Researcher: The target is a putative periplasmic amino acid-binding protein of a Vibrio ABC transporter.
Target sequence: MGLSYHRVMVKGMVIWGISVTCYATTSLNVAQDIWPPYVMDTPIGEGIAHDIVTQGLVRAGYKFAYQHKPWARVLKETYYGKNDIIVAIWKSAERERKYHFTEPYLYNHLAVISRAGNDKFDYQGLDSLNGLKVALIDNYAYPSDLLDHPNIEPVPSSDLTTSFRLLLSHRADVVVSDEFVALWTLKEAKLPHGRFHFSANKLATNSLHAAVRKSHPLSQQIVYSLNYHFRTIDEVKLGELKKKYGLEKIELERP
Starting 63-residue minibinder: MTKDEEIFLDALELYKKANPEVQKQALEVLAQAAKEGGKKSFRDVMFDVFAVLADAQDDKDKH

Here is the predicted structure of the unmutated complex.
């Protein structure tokens, strides 16, 4: 049983670190923009992505301060060292030059959604949308190959709740949305999930990661600790998080 | 180039794109920091200026 050894090691490191760095160190600065249900600022909670990552930081014994910022500030201030951790970010070669990335802990699936029952539609690629009325939300960043696809009938929509109502009124045939955003929107609008069909095939998928600024002296250890947490989250805890954010029907993809 | 030089150049680029009201707000941050004379580091002042300028800009980057 190595508990006493670990306690001595941990106490020695904490006391020494406080003595050496009491003028220079703060808790980790964690930042993200609002992106429900991934990241929220509501009485219901702070979002499923926020909760997964911050529970990992707590589990590993890190102190942190958490702040919502516009996305451009999140990116630049983490690069410049004002923030230490980005909660929810897509990986790219450019970003890998600036940050250390965790393994993915969630996936962003761009879902294709129709009315349930006799009108259900199973997505089979962009050409399967030919001749369909597709609700498109103003100023939403859809993939360019969807927007440029020549044989869809776009139906303008002001928000995702309106898009679902266009489905129900038969003014649209298909809604395209992030899967979790869609499920959360249905819950918040009190629209029963059972009125809709989510196609098994997704229009796009992106892995979702946390990222740590490379200049942080513990950057690689933080990434390691978060990856361990992501691999080892208890199924009961995952079930509680899914229920909290209206994701009960989703199987979370484990790293 | 140092990260202090990089944030200064990024802030300058945003300043040039900003409308006059946002430019005025950024200059007020600088003026207040000068009035307070050394309470904040140059880097902390640049973060405050950068925040004003970046908050006014449309978020075009994907998550």
């Amino acid at each position: 049983m190595g508990l006493s050894y670990h306690r001595v090691m941990v106490k020695g490191m904490v006391i020494w670190g406080i003595s050496v760095t009491c003028y220079a160190t703060t808790s980790l600065n964690v930042a993200q923009d609002i992106w429900p249900p991934y990241v929220m600022d509501t009485p219901i909670g702070e979002g499923i992505a926020h909760d997964i990552v911050t529970q990992g930081l707590v589990r590993a014994g890190y102190k942190f301060a958490y702040q919502h910022k516009p996305w451009a500030r999140v990116l630049k201030e983490t690069y410049y060292g004002k923030n230490d951790i980005i909660v929810a970010i897509w990986k790219s070669a450019e970003r890998e030059r600036k940050y250390h990335f965790t393994e993915p802990y969630l996936y962003n699936h761009l879902a294709v959604i129709s009315r349930a029952g006799n009108d259900k539609f199973d997505y089979q690629g962009l050409d399967s949308l030919n001749g369909l009325k597709v609700a498109l939300i103003d100023n939403y960043a859809y993939p360019s190959d969807l927007l440029d696809h020549p044989n869809i009938e776009p139906v303008p929509s002001s928000d995702l709740t309106t898009s679902f109502r266009l489905l129900l009124s038969h003014r649209a045939d298909v809604v395209v949305s992030d899967e979790f955003v869609a499920l959360w929107t249905l819950k918040e609008a009190k629209l029963p999930h059972g009125r809709f069909h989510f196609s098994a095939n997704k229009l796009a998928t992106n892995s979702l990661h946390a990222a740590v600024r490379k200049s942080h002296p513990l950057s690689q250890q933080i990434v390691y600790s978060l990856n361990y947490h992501f691999r080892t989250i208890d199924e009961v805890k995952l079930g509680e998080l899914k229920k909290k954010y209206g994701l009960e029907k989703i199987e979370l993809e484990r790293p | 180039m140092t990260k202090d030089e990089e944030i200064f150049l990024d802030a300058l680029e945003l300043y040039k794109k900003a409308n006059p009201e946002v430019q005025k707000q950024a200059l007020e941050v600088l003026a207040q920091a000068a009035k307070e004379g050394g309470k904040k580091s140059f880097r902390d002042v640049m973060f405050d200026v950068f925040a004003v300028l970046a908050d006014a800009q449309d978020d075009k980057d994907k998550h």
Where is the site?

Modeller: Binder helices 1 and 3 meet a target helix bearing R73, K76, Y79 and Y80, while the binder's tail loop reaches toward the target's D33, W35, W71 and W90. The structures and binding effects alike are computed, so they may be mistaken.

Researcher: Are the binder swaps K3→Q and E6→V expected to increase affinity?

Modeller: No, a large decrease is expected. In helix 1, K3 and E6 hydrogen-bond to the target's Y79 and lie against Y79 and Y80. Valine's side chain cannot hydrogen-bond, which may matter, but this design has no reliable pose to inspect.

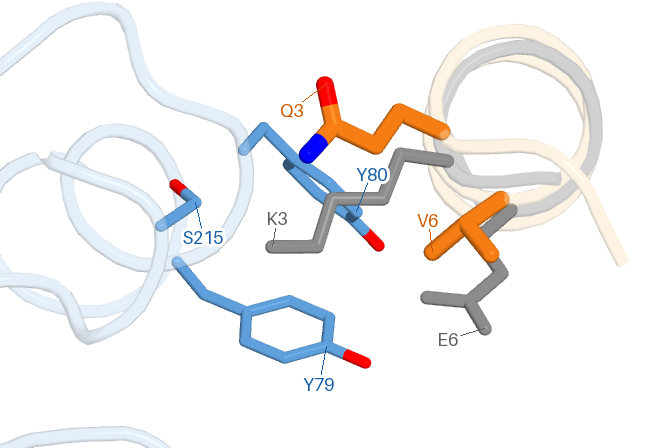
K3→Q and E6→V on the earlier pose near Y79 and Y80, with old side chains gray, new ones orange and target residues blue. Dashes in these pictures mark polar contacts in a single prediction; some don't hold up in repeat predictions, and the text doesn't count them.

Researcher: What do A54→E and H63→F do to predicted binding?

Modeller: Decline. Loop residue A54 touches the target's R73, and the terminal H63 hydrogen-bonds to target D33 beside W35 and W71. Phenylalanine lacks histidine's polar nitrogens, a possible cost, though the new placement is uncertain.

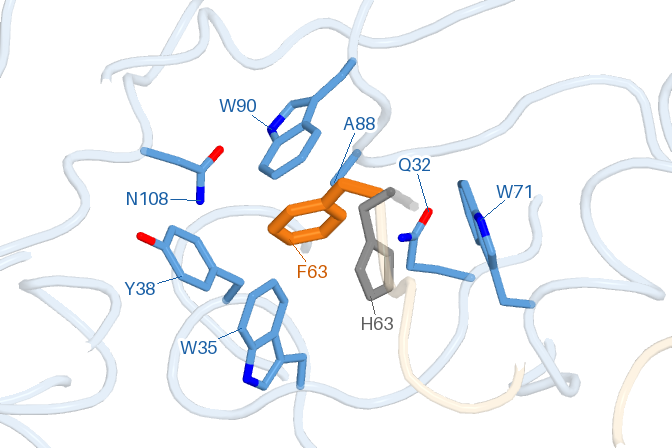
H63→F near target W35, W71 and W90.

Researcher: Can you tell me whether A54→M with D55→P improves affinity?

Modeller: Yes, predicted affinity improves, making this the best design so far. Alanine reached only the target's R73, whereas methionine spans A72, R73 and K76. Proline gives up D55's salt bridge to R73 and just grazes target P70. Broader nonpolar contact along the arginine and lysine stems may outweigh that loss.

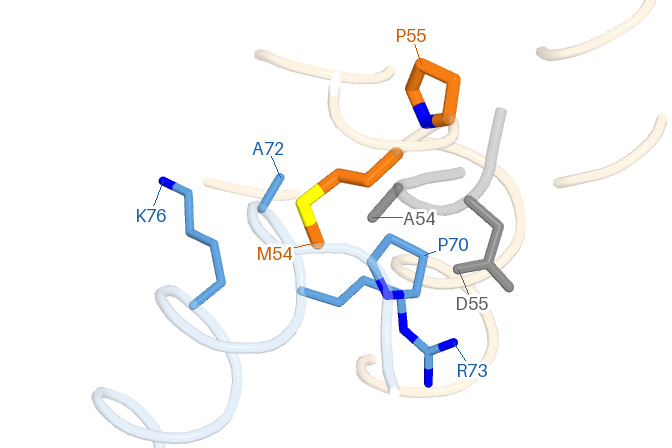
A54→M and D55→P with target P70, A72, R73 and K76.

Researcher: Would E6→Q with A51→L help or hurt that design?

Modeller: Hurt, and badly, in the prediction. Glutamine keeps E6's shape beside the target's Y79 and Y80 but drops its charge. Leucine adds bulk in helix 3, where A51 skims target R73. Without a dependable pose, either could be responsible.

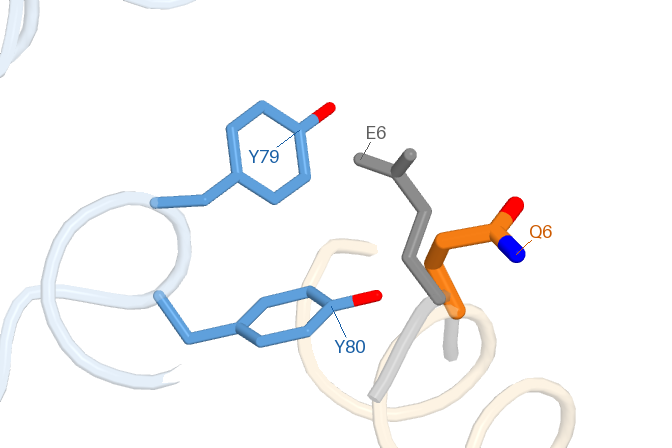
E6→Q on the earlier pose, beside target Y79 and Y80.

Researcher: Should E6→S with I7→L be considered a downgrade?

Modeller: Yes, a large predicted downgrade. Leucine rests on the target's Y80 as isoleucine did. Serine also touches Y80 but loses glutamate's hydrogen bond and packing with Y79, probably because it is too short.

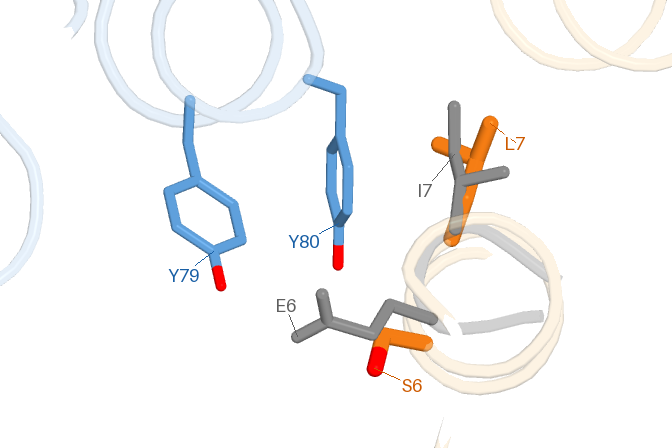
E6→S and I7→L beside target Y79 and Y80.

Researcher: Are D59→T, K60→L and D61→N expected to raise affinity?

Modeller: Yes, an increase is expected, and these swaps carry forward. This stretch of the tail was hardly engaged. Now L60 lies against the target's Y140 and makes backbone-to-backbone hydrogen bonds with N139 and A141, while N61 contacts target W90 and Y140. T59 brushes the same target loop. Shedding charges may let the tail settle on this aromatic surface, though no single swap can take the credit.

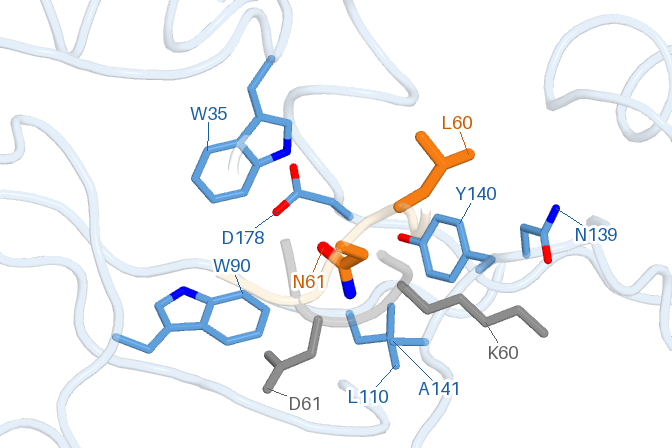
K60→L and D61→N near target W90, N139, Y140 and A141, with the old binder laid onto the new pose.

Researcher: Sum up the modelled effect of E6→R with D58→E.

Modeller: Steep decline. Arginine reverses the charge where E6 bonds to the target's Y79, and glutamate lengthens a tail residue that hardly meets target N139. I suspect the reversal, but no trustworthy pose emerges.

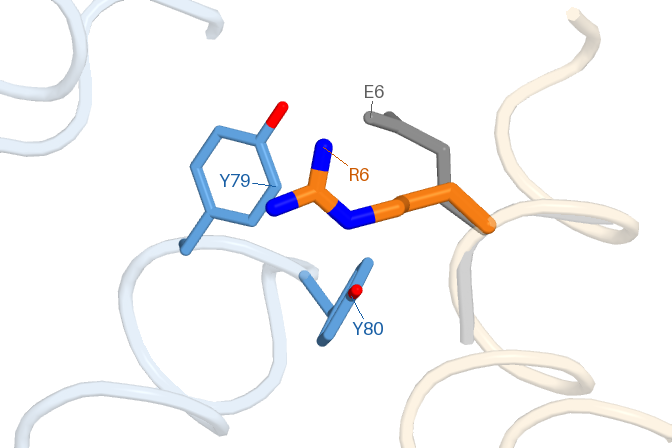
E6→R on the earlier pose, beside target Y79 and Y80.

Researcher: Does I7→M with M54→L improve affinity?

Modeller: Yes, predicted affinity improves, and this becomes the best design so far. M7 still meets the target's Y80, and L54 still covers A72, R73 and K76. Nearby, binder A51 and P55 settle against target R73 and A72. A snugger nonpolar fit is plausible, but the swapped residues' unchanged partners don't explain the gain.

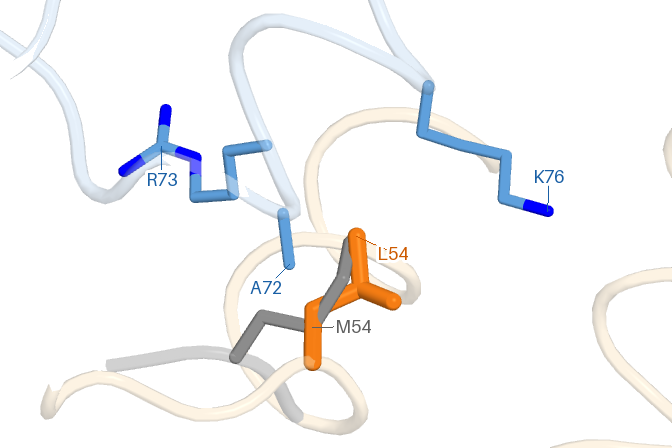
M54→L against target A72, R73 and K76.

Researcher: Would M7→L with F47→V help or hurt?

Modeller: They are predicted to hurt severely. M7 touches the target's Y80, and F47 in helix 3 spreads across E77, Y80 and K82. Valine may be too small to cover that patch, although the pose is unresolved and leucine at 7 also appeared in an earlier large drop.

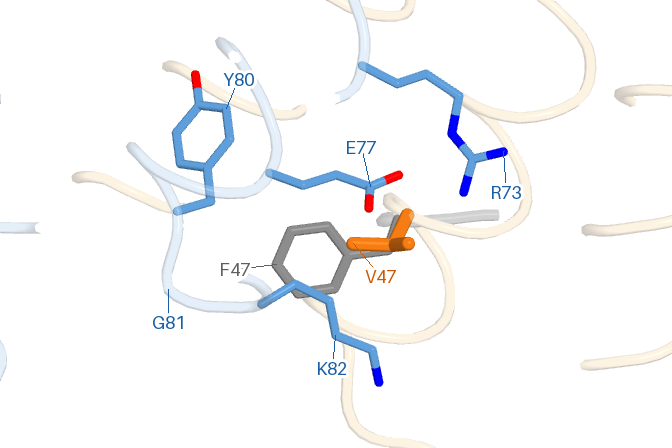
F47→V near target E77, Y80 and K82.

Researcher: Is E6→L with L60→F a downgrade from the best design so far?

Modeller: Yes, a major one as modelled. F60 keeps leucine's contacts with the target's N139, Y140 and A141. L6 retains only a backbone hydrogen bond to target Y80, and binder K3 also loses its bond to Y79. That points toward position 6.

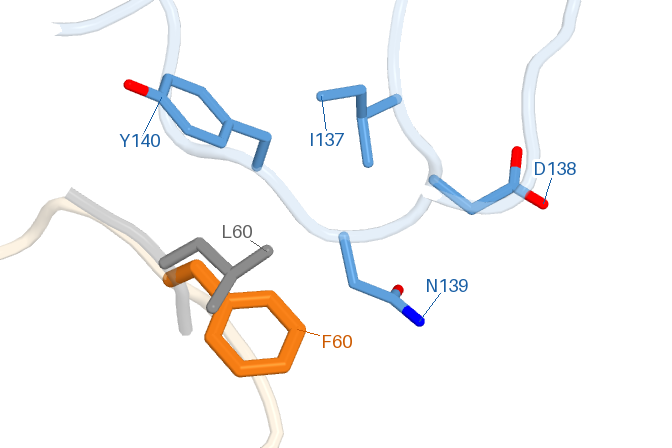
L60→F beside target N139 and Y140.

Researcher: Should we expect higher affinity from E6→M, P55→L and D58→E?

Modeller: No, much lower affinity is expected. M6 touches the target's Y79 but loses the hydrogen bond, and L55 leaves target A72. D58 had come to rest on target P70 and W71, bonding with W71 and N139, whereas E58 merely grazes N139. The cost may be shared between helix and tail.

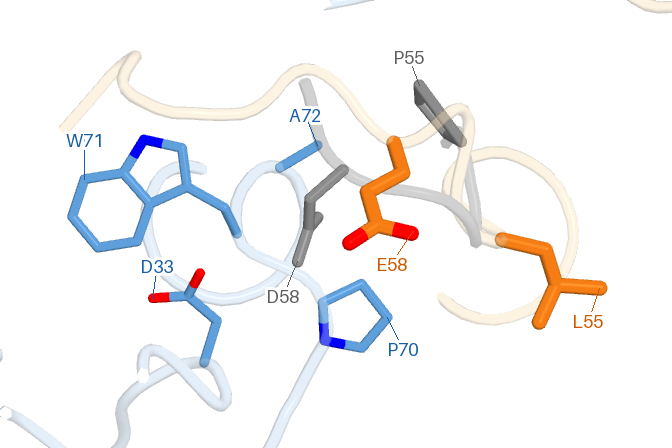
P55→L and D58→E near target D33, P70, W71 and A72.

Researcher: A verdict on the predicted effect of F47→Y with L60→A?

Modeller: Decline. Tyrosine keeps phenylalanine's packing and adds hydrogen bonds to the target backbone at Y80 and K82. A60 keeps leucine's partners, though binder D58 loses contact with target P70 and N139. A smaller side chain at 60 may support the tail less well, but the contacts leave the cause open.

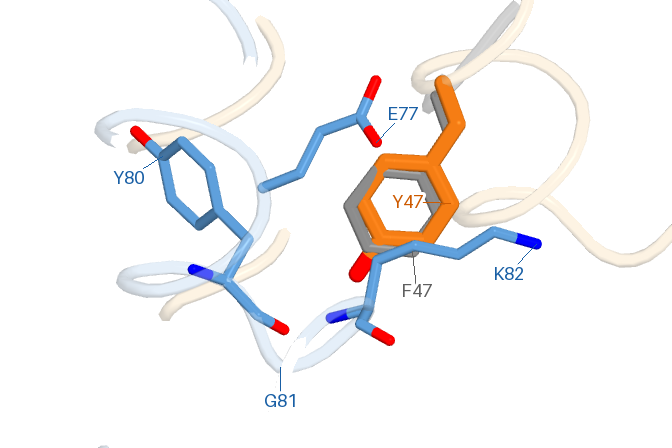
F47→Y with target E77, Y80, G81 and K82.

Researcher: Tell me whether K3→L with F47→I improves affinity.

Modeller: No, predicted affinity drops. L3 lies against the target's Y79 and Y80 but cannot supply lysine's hydrogen bond to Y79. I47 keeps target E77 and K82 yet misses Y80, suggesting that a short branched chain is a poor substitute for the ring.

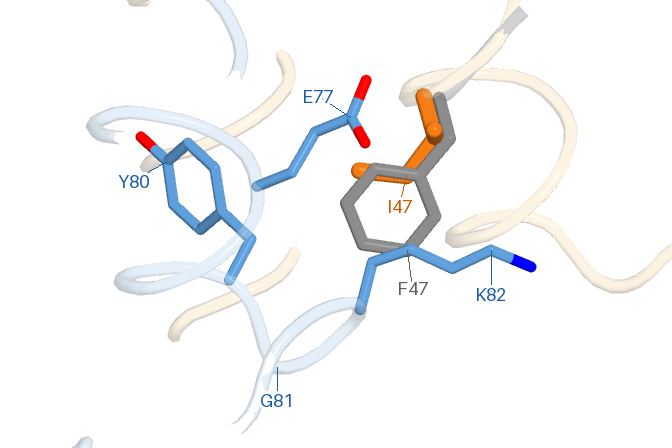
F47→I near target E77, Y80 and K82.

Researcher: Do R43→K, T59→D and N61→D help or hurt?

Modeller: They hurt predicted binding. In helix 3, lysine loses R43's hydrogen bond to the target's Y80 backbone. T59 now bonds to target N139 and lies along Y140 and A141, while D59 scarcely reaches N139. D61 keeps asparagine's packing and adds a hydrogen bond to Y140, apparently without compensating.

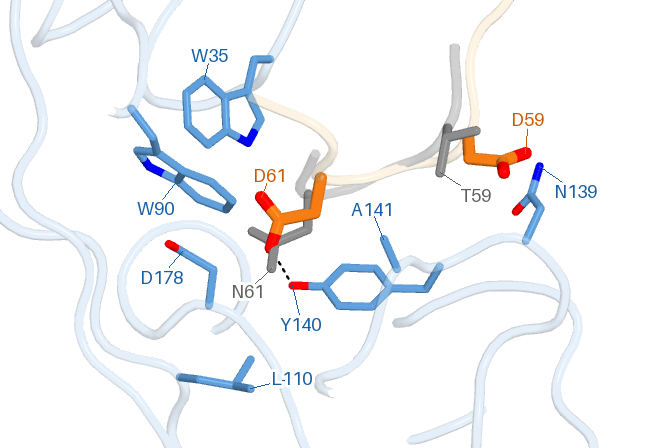
T59→D and N61→D near target W90, N139, Y140 and A141.

Researcher: Would you call F47→M, F50→Y and A56→M a downgrade?

Modeller: Yes, a large computed downgrade. M47 keeps the target's E77, Y80 and K82, its helix neighbour Y50 keeps K76 and Y80, and M56 only skims P70, as alanine did. Binder R43 loses its bond to Y80, but the contacts hardly explain so large a fall.

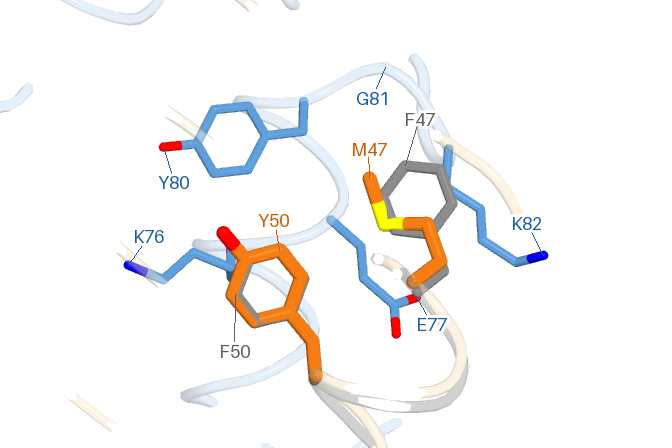
F47→M and F50→Y with target K76, E77, Y80 and K82.

Researcher: Is F50→E with K62→W expected to increase affinity?

Modeller: No, a decrease is expected. F50 covers the target's K76 and Y80, whereas glutamate hardly reaches either, despite the lysine's opposite charge. That surface seems to prefer nonpolar cover. In the tail, W62 keeps the backbone bond to target W71 but loses A141, which may also contribute.

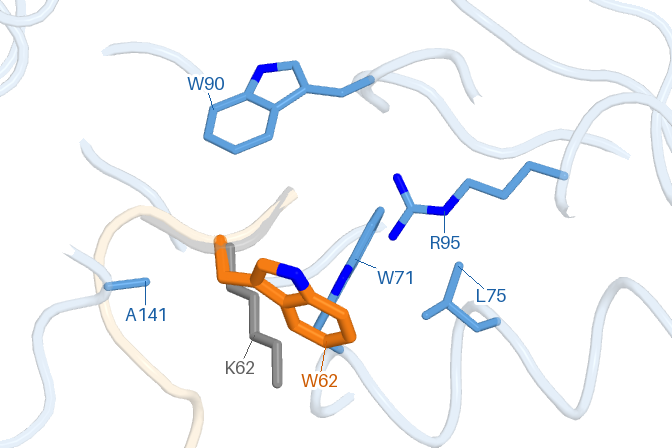
K62→W near target W71, W90, R95 and A141.

Researcher: Briefly, what do T59→D and N61→D do with R43 left in place?

Modeller: Bring a predicted decline, so the earlier drop did not require R43→K. D59 touches the target's N139 but loses threonine's hydrogen bond and its contacts with Y140 and A141. D61 again bonds to Y140. Extra negative charge may be unwelcome near the target's D138 and D178.

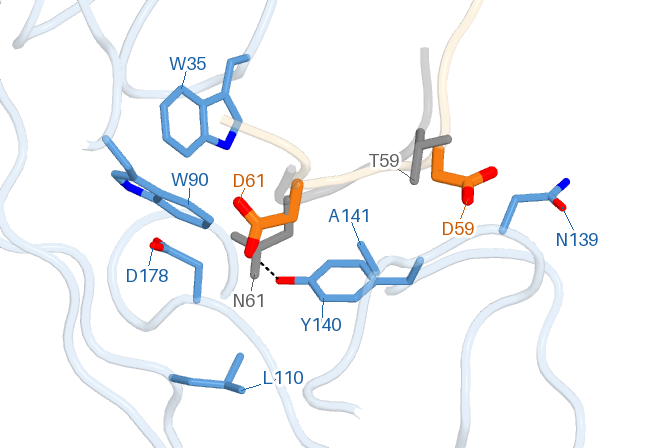
T59→D and N61→D with target W90, N139, Y140 and D178.

Researcher: Does E6→H with L60→S improve affinity?

Modeller: No, predicted affinity drops sharply. H6 loses the target's Y79 and only grazes Y80. S60 still touches target Y140 but trades the backbone bonds with N139 and A141 for one to W35. Both ends of the interface are disturbed, so either swap could matter.

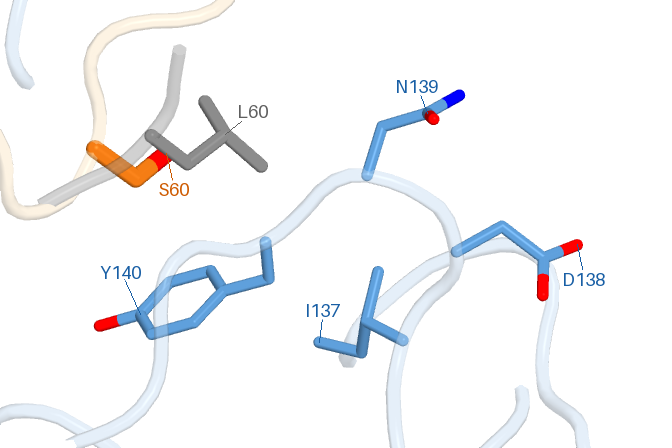
L60→S near target N139 and Y140.

Researcher: Which design is best overall?

Modeller: The one carrying I7→M, A54→L, D55→P, D59→T, K60→L and D61→N. It has a confidently modelled interface and is predicted to bind far better than the start.
Final sequence: MTKDEEMFLDALELYKKANPEVQKQALEVLAQAAKEGGKKSFRDVMFDVFAVLLPAQDTLNKH

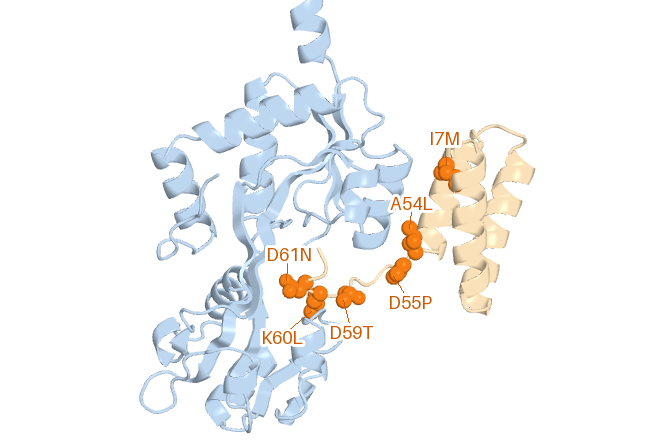
The final complex, with the target pale blue, the binder pale orange and side chains that differ from the start as orange spheres.

Researcher: What does this target want from a binder?

Modeller: Around the target's Y79, Y80 and K76, the predictions favor binder K3, E6, D10 and R43 as polar partners, with M7, F47 and F50 providing nonpolar cover. E6 stands out: every design replacing it falls steeply, although each also carries another swap. Against target A72 and R73, they favor leucine at 54 followed by proline.

In the tail, they favor keeping D58 and H63, with uncharged T59, L60 and N61 along the target's N139 to A141 and W90. They argue against replacing E6, shrinking F47, putting charge at 50 or making both 59 and 61 acidic. Because the swaps come in groups, each single-position preference remains an inference.